# Nanobody mutants against a Lactobacillaceae helix-turn-helix domain-containing protein

Target helix-turn-helix domain-containing protein: MIYKKDFTTTYTINGHEYTVTAPALFDSNTNELIPDKKLDDKATEIARQQYRNDMGLVTPKDLKEYRAKLGISQRKLAESTGLSPNTIALYESGAFPTTANNKLLKSLINNA

Starting nanobody, numbered sequentially: QVQLVETGGGLVQPGGSLRLSCAASGFTENNNGEGWARQVPGKGLEWVSYINSGGTTYYQSSVKGRFTISRDNAKSTVYLQMNSLKPEDTAVYYCARSAVQSPRRSLPGPLDYWGQGTQVTVSS

Predicted starting complex, target first:
């Protein structure tokens, strides 16, 4: 008694609102939302991508492409930027850069 | 402009105590999950403790009963009280926070912002 359909709703990230449409599960008797980690994580990631674009944040894709262009590892990028390897790995996994680190990384990517 | 700053690290003898603080700025209070992770030398990042938006707390088995996570919303600060410290607790401790308020409530979200870390060393 579970059905799947697109669900449009608003996510809030640091006071900014983003409308996301993504599949969700519902109870056919109550029509209430049913939690599903995989679908919920995907919907949240859509909102995160809108936020990164809105705020001009370096994205995981930007970093991965930059490293691929230069043929370097996460550890080598960490060495060249003064950031820890953990920090680089976290950003490539989707964490948001700090303002200072965002400026640093954007400067590197734009000059490559 | 969002920021997380950890303080309270240091050198302590086995059996001792430390209280870590994580001051958050630029966030909306009380709507997001917050937690602590640590980088043990020679190992990857591992979660330590988490407090969800509703106030429910979670602990890694190795720290349960010794560490306590708490939140002071008036100060926008999350604490990790660490008691009965052991040499294996030596690590860089990071606080982290979800930035996303999801209308699909029920499951912990990924943590979006991370601090710079504070060193905790437990040694004779």
């Amino acid at each position: 008694m579970i059905y799947k359909k697109d669900f449009t709703t608003t996510y809030t990230i640091n006071g900014h609102e983003y409308t996301v449409t993504a599949p969700a599960l519902f109870d056919s008797n109550t029509n209430e939302l049913i939690p599903d980690k995989k679908l919920d994580d995907k919907a949240t990631e859509i909102a995160r991508q809108q936020y990164r674009n809105d705020m001009g944040l370096v994205t995981p894709k930007d970093l991965k492409e930059y490293r691929a262009k230069l043929g370097i590892s996460q550890r080598k990028l960490a060495e060249s930027t003064g950031l820890s390897p953990n920090t680089i790995a976290l950003y490539e996994s989707g964490a948001f850069p700090t303002t200072a680190n965002n400026k640093l990384l954007k400067s590197l990517i734009n000059n490559a | 402009q969002v920021q997380l700053v950890e303080t309270g690290g240091g050198l302590v003898q086995p059996g001792g105590s430390l209280r870590l603080s994580c001051a958050a700025s630029g966030f909306t209070e009380n709507n997001n999950g917050e937690g602590w992770a640590r980088q043990v030398p020679g190992k990857g990042l591992e979660w330590v403790s988490y407090i969800n938006s509703g106030g429910t707390t979670y602990y890694q088995s190795s720290v349960k009963g010794r560490f306590t996570i708490s939140r002071d919303n008036a100060k926008s600060t999350v604490y990790l009280q660490m008691n009965s410290l052991k040499p294996e607790d030596t690590a860089v401790y990071y606080c982290a926070r979800s930035a996303v308020q999801s209308p699909r409530r029920s499951l912990p979200g990924p943590l979006d912002y991370w601090g710079q870390g504070t060193q905790v060393t437990v040694s004779s």

All structures and outcomes here come from computation, not from measurement.

## Leucine in place of Asp112

In the nanobody's CDR3, Asp112 forms a salt bridge with target Arg48 and a backbone hydrogen bond with target Phe96. With leucine, predicted affinity falls sharply. No reliable pose emerges, plausibly because leucine cannot pair with the arginine's charge.

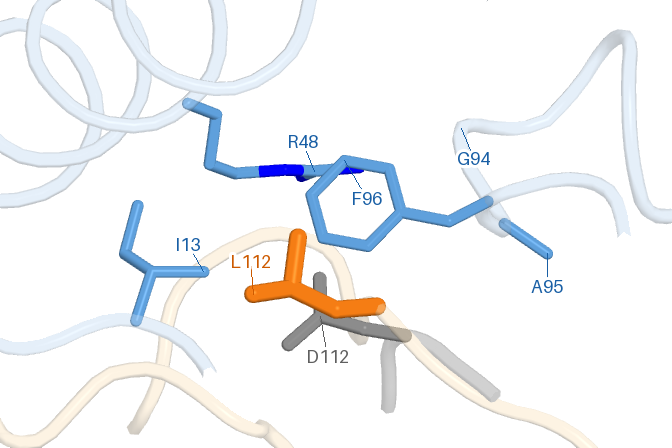
Leucine (orange) in place of Asp112 (gray), near target Arg48 and Phe96 (blue). Only one of the repeated predictions is pictured each time, with dashes for its possible hydrogen bonds; some don't hold up in repeat predictions, and the text doesn't count them.

## Glutamine in place of Arg104

Arg104 of CDR3 pairs with target Asp40 and hydrogen-bonds to target Tyr11, Ala22 and Pro23. The calculation disfavors glutamine. The pose is uncertain, but this neutral, polar residue may give up the salt bridge without adding useful packing.

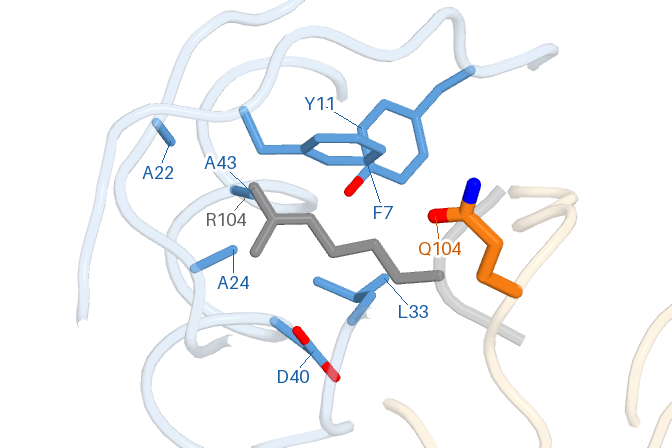
Glutamine in place of Arg104, near target Tyr11, Ala22 and Asp40.

## Leucine in place of Gln101, glycine in place of Ser102, alanine in place of Asp112

Within CDR3, Gln101 bonds to the backbone of target Thr12, Ser102 rests against target Tyr11, and Asp112 pairs with target Arg48. Computed binding goes down steeply, leaving no dependable pose. Losing the aspartate is a likely contributor, although the three effects cannot be separated.

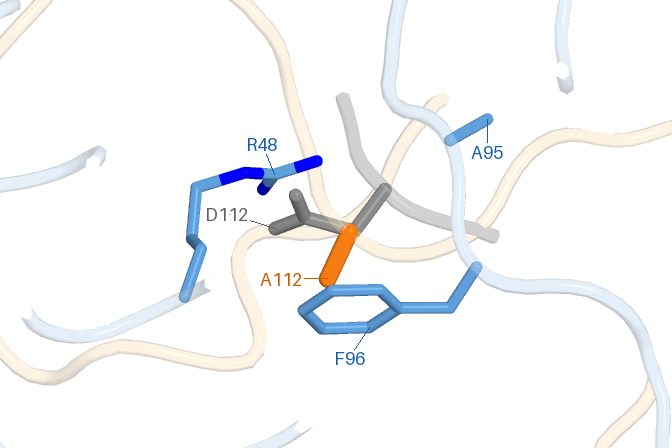
Alanine in place of Asp112, near target Arg48, Ala95 and Phe96.

## Isoleucine in place of Ser106

CDR3 Ser106 only grazes Pro35 in a target loop. The mutant greatly outperforms the starting design in silico and becomes the parent. Isoleucine lies against the proline ring, suggesting a gain from burying nonpolar surface. Binder Arg104 also reaches target Phe7, while binder Pro103 loses its strand contacts.

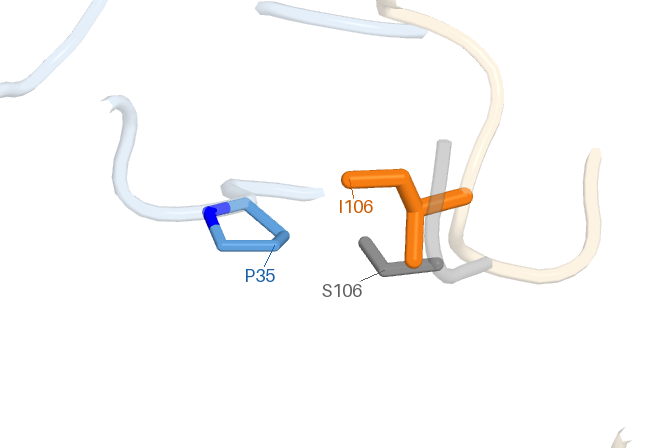
Isoleucine in place of Ser106, beside target Pro35.

## Asparagine in place of Arg105, glutamate in place of Pro108, tryptophan in place of Tyr113

In CDR3, Arg105 forms a salt bridge with target Asp41, the Pro108 backbone bonds to target Lys37, and Tyr113 contacts target Asn14 and Phe96. Predicted affinity falls. Glu108 keeps the backbone bond and Trp113 meets target Tyr51 and Phe96, but Asn105 scarcely reaches Asp41, so the lost charge pair may contribute.

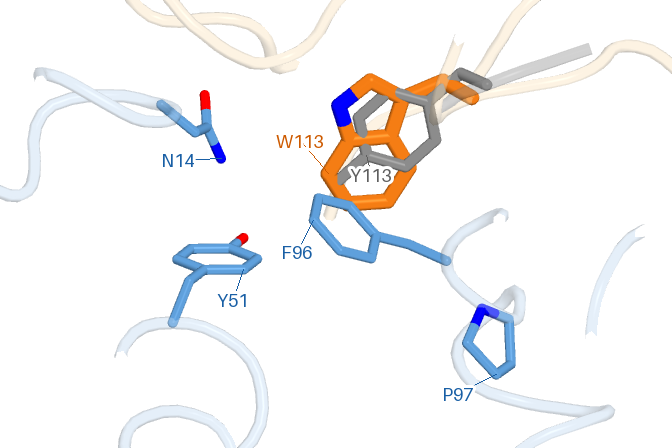
Tryptophan in place of Tyr113, near target Asn14, Tyr51 and Phe96.

## Serine in place of Glu29, glutamate in place of Pro108, leucine in place of Asp112

Glu29 of CDR1 hydrogen-bonds to the target backbone at Asn14 and Gly15, while binder Pro108 and Asp112 engage target Lys37 and Arg48, respectively. The combination is predicted to be severely damaging. No trustworthy pose results, as with Leu112 alone, which could account for the loss.

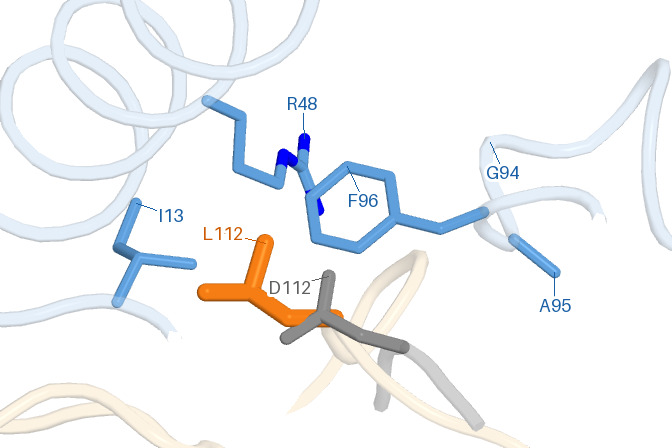
Leucine in place of Asp112, near target Ile13, Arg48 and Phe96.

## Aspartate in place of Ser98, isoleucine in place of Val100, leucine in place of Arg104

Along CDR3, Ser98 has no lasting contact, Val100 sits against target Tyr11, Ile13, Thr44 and Arg48, and Arg104 pairs with target Asp40. Computed binding goes up, making this mutant the parent. Asp98 gains a salt bridge with target Arg48, Ile100 keeps valine's partners, and Leu104 meets target Phe7, Thr9 and Leu33. Leucine may supply hydrophobic packing that glutamine cannot, but no single mutation can be credited.

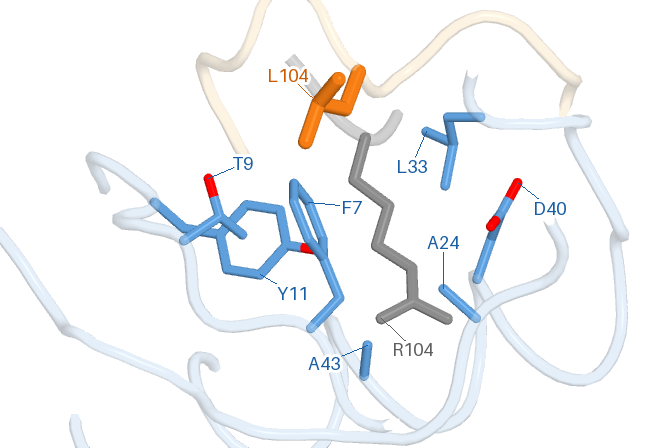
Leucine in place of Arg104, near target Phe7, Thr9, Leu33 and Asp40.

## Phenylalanine in place of Leu107, valine in place of Pro110 and Tyr113

In CDR3, Leu107 lies along target Pro35, Asp36 and Lys37, Pro110 contacts target Asp41 and Arg48, and Tyr113 leans on target Phe96. The mutant is strongly disfavored by the calculation. Val110 gains neighbors, but Phe107 retains only Lys37 and Val113 disengages. Lost packing at Pro35 and Phe96 may outweigh the gain.

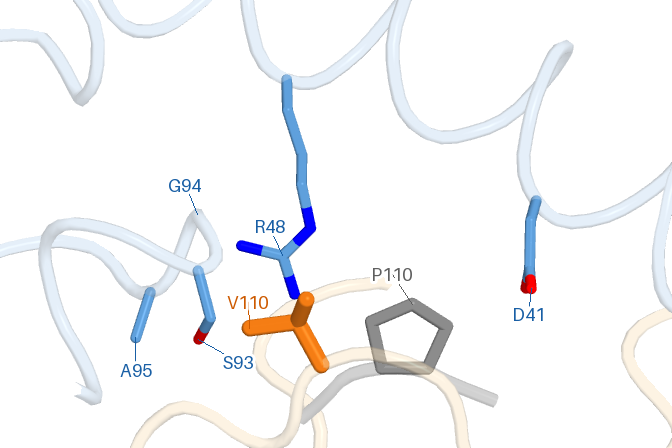
Valine in place of Pro110, near target Asp41, Arg48 and Ala95.

## Glycine in place of Arg105, serine in place of Pro110

Binder Arg105 pairs with target Asp41, and binder Pro110 touches that aspartate and target Arg48. This mutant underperforms the parent in silico. Both positions largely lose contact, and the salt bridge from binder Asp98 disappears. A more flexible CDR3 is one possible cause.

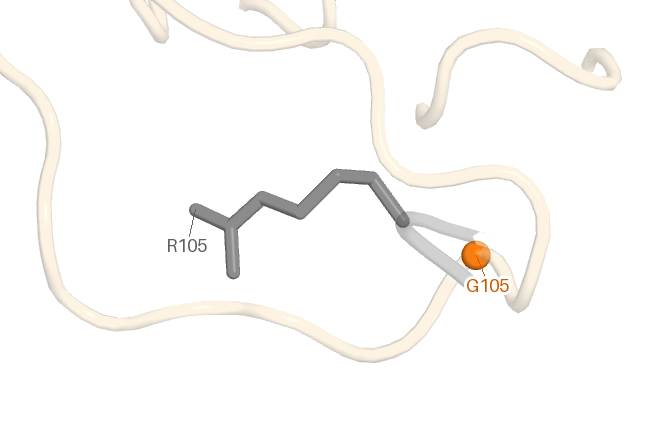
Glycine in place of Arg105, with the parent laid onto the mutant's pose.

## Asparagine in place of Phe27 and Ile100, serine in place of Thr28

In CDR1, Phe27 brushes target Asn14 and Thr28 hydrogen-bonds to it; in CDR3, Ile100 covers target Tyr11, Ile13, Thr44 and Arg48. Predicted affinity falls markedly. Both CDR1 positions disengage, and Asn100 only skims target Tyr11 and Thr12. A polar amide probably suits that largely nonpolar patch poorly, though the CDR1 mutations may also matter.

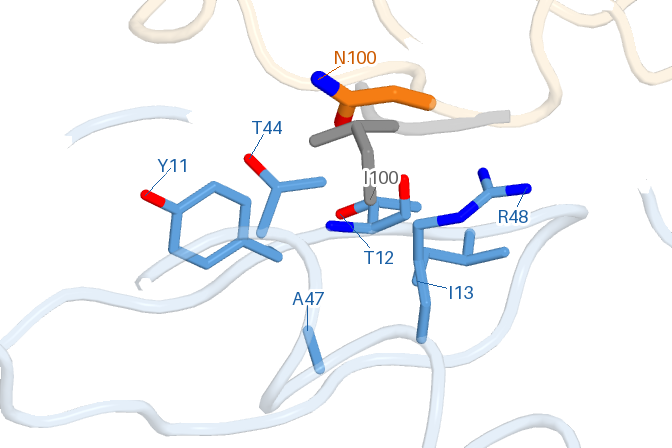
Asparagine in place of Ile100, near target Tyr11, Ile13, Thr44 and Arg48.

## Arginine in place of Asp98, serine in place of Gln101

Binder Asp98 pairs with target Arg48, while binder Gln101 touches target Thr12 and bonds to its backbone. Predicted affinity rises, and this mutant becomes the parent. Ser101 keeps the backbone bond, whereas Arg98 has no stable partner, so local contacts do not explain the gain. It may come from a shifted pose, in which binder Val2 bonds to target Thr99 and binder Arg105 pairs with target Asp40.

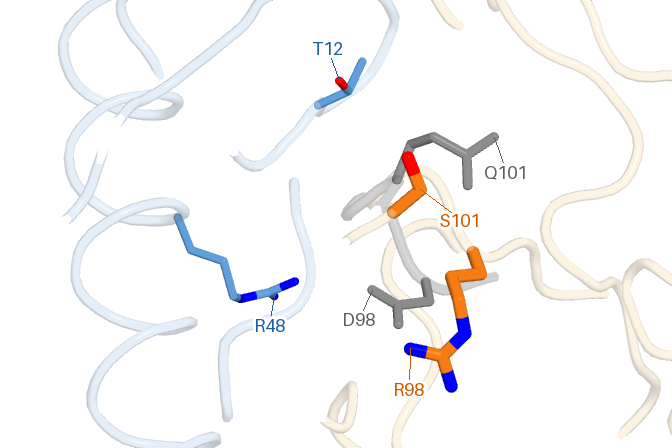
Serine in place of Gln101 and arginine in place of Asp98, with target Thr12 and Arg48.

## Valine in place of Ile100, lysine in place of Arg105, isoleucine in place of Asp112

Binder Ile100 contacts target Tyr11 and Ile13, and binder Asp112 pairs with target Arg48. Besides its salt bridge, Arg105 bonds to the target backbone at Phe7, Ala22 and Pro23. Computed binding goes down sharply. The nanobody adopts a different pose, with Val100 and Lys105 disengaged and Ile112 beside target Tyr11 and Thr12. Losing both salt bridges is a plausible cause.

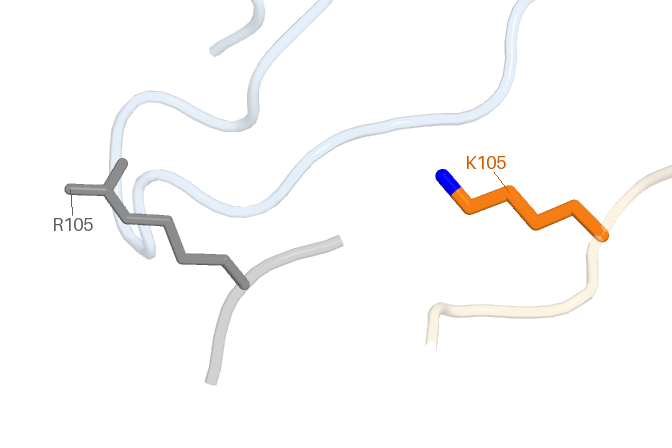
Lysine in place of Arg105, with the parent laid onto the mutant's pose.

## Valine in place of Ser101, lysine in place of Tyr113

Binder Ser101 bonds to the backbone of target Thr12, while binder Tyr113 hydrogen-bonds to target Tyr51 and rests on target Phe96 and Pro97. The pair is predicted to be highly damaging. The pose is unresolved, so loss of aromatic packing is only a tentative explanation.

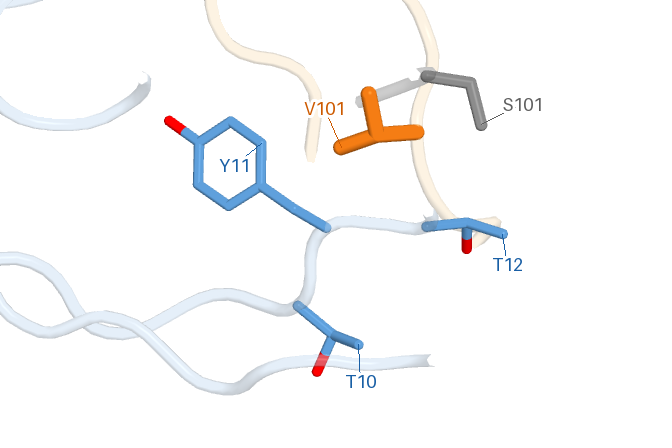
Valine in place of Ser101, near target Thr10, Tyr11 and Thr12.

## Valine in place of Ile100, lysine in place of Ile106

Binder Ile100 meets target Tyr11 and Ile13, and binder Ile106 covers target Pro35, Asp36 and Asp40. The calculation disfavors the mutant. Val100 trades Tyr11 for target Phe96, Lys106 makes only glancing contacts, and binder Arg105 loses part of its network. Despite the nearby acids, position 106 appears better served by a nonpolar side chain, although its effect is not isolated here.

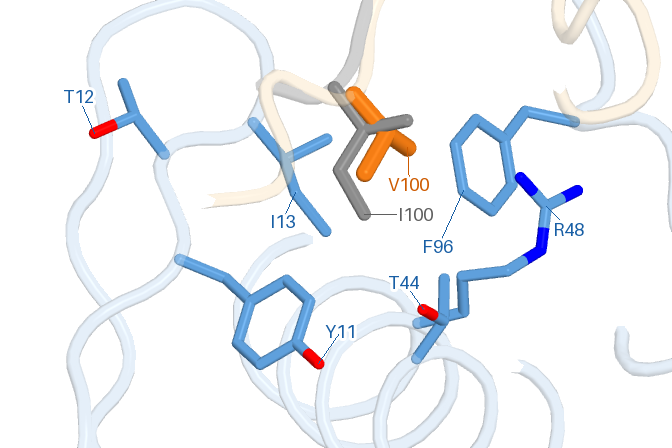
Valine in place of Ile100, near target Tyr11, Ile13 and Phe96.

## Asparagine in place of Phe27, proline in place of Leu107

CDR1 Phe27 and CDR3 Leu107 lightly touch target Asn14 and Tyr11, respectively. In silico, the mutant underperforms by a wide margin. Asn27 gains a hydrogen bond to Asn14, but Pro107 disengages, the pose shifts, and binder Val2 and Thr28 lose hydrogen bonds. The original residues may help shape their loops.

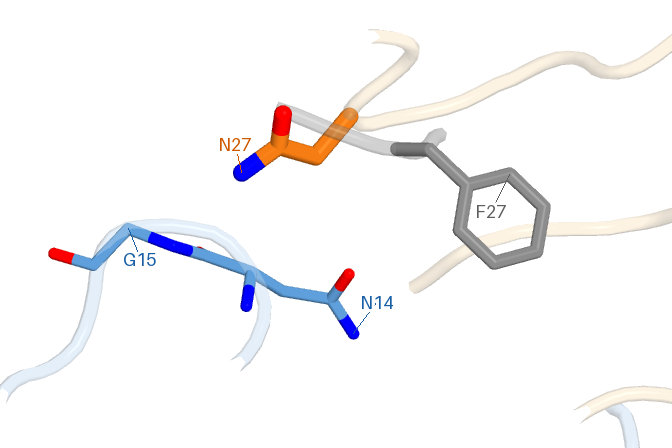
Asparagine in place of Phe27, near target Asn14 and Gly15.

## Serine in place of Gly26, phenylalanine in place of Leu104

CDR1 Gly26 grazes target Asn14, and CDR3 Leu104 lies against target Phe7. Predicted affinity falls steeply. Phe104 adds contacts with target Thr9 and Leu33, yet binder Val2 and Thr28 lose hydrogen bonds, and binder Arg98 approaches the like-charged target Arg48. Either the bulkier ring or the loss of glycine could disturb the fit.

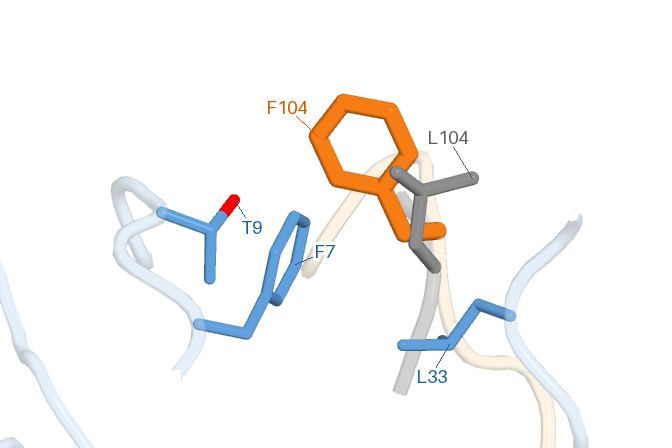
Phenylalanine in place of Leu104, near target Phe7, Thr9 and Leu33.

## The resulting design and what the predictions favor

The best design overall: QVQLVETGGGLVQPGGSLRLSCAASGFTENNNGEGWARQVPGKGLEWVSYINSGGTTYYQSSVKGRFTISRDNAKSTVYLQMNSLKPEDTAVYYCARRAISSPLRILPGPLDYWGQGTQVTVSS

It carries Arg98, Ile100, Ser101, Leu104 and Ile106, and its computed binding is far above that of the start.

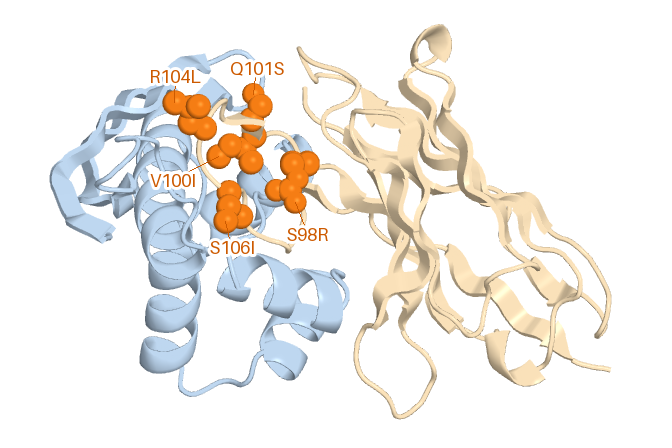
The final complex, with the target pale blue, the binder pale orange and side chains that differ from the start as orange spheres.

The predictions favor an interface carried by CDR3. They prefer aliphatic side chains at binder position 106 against target Pro35, at 100 against target Tyr11 and Ile13, and at 104 against target Phe7; only the gain at 106 is isolated. They also favor binder Asp112 opposite target Arg48, binder Arg105 opposite target Asp40, and binder Tyr113 on target Phe96. Hydrogen bonds from binder Val2, Thr28 and Ser101, along with framework contacts to target Asn86 and Leu90, complete the modelled site.

The clearest change to avoid is replacing Asp112 with a nonpolar residue. Combined mutants also argue against polar or charged residues at binder positions 100 and 106, and against replacing Arg105, Tyr113 or the potentially loop-shaping Phe27 and Leu107. Extra local contacts need not raise predicted affinity when contacts elsewhere are lost.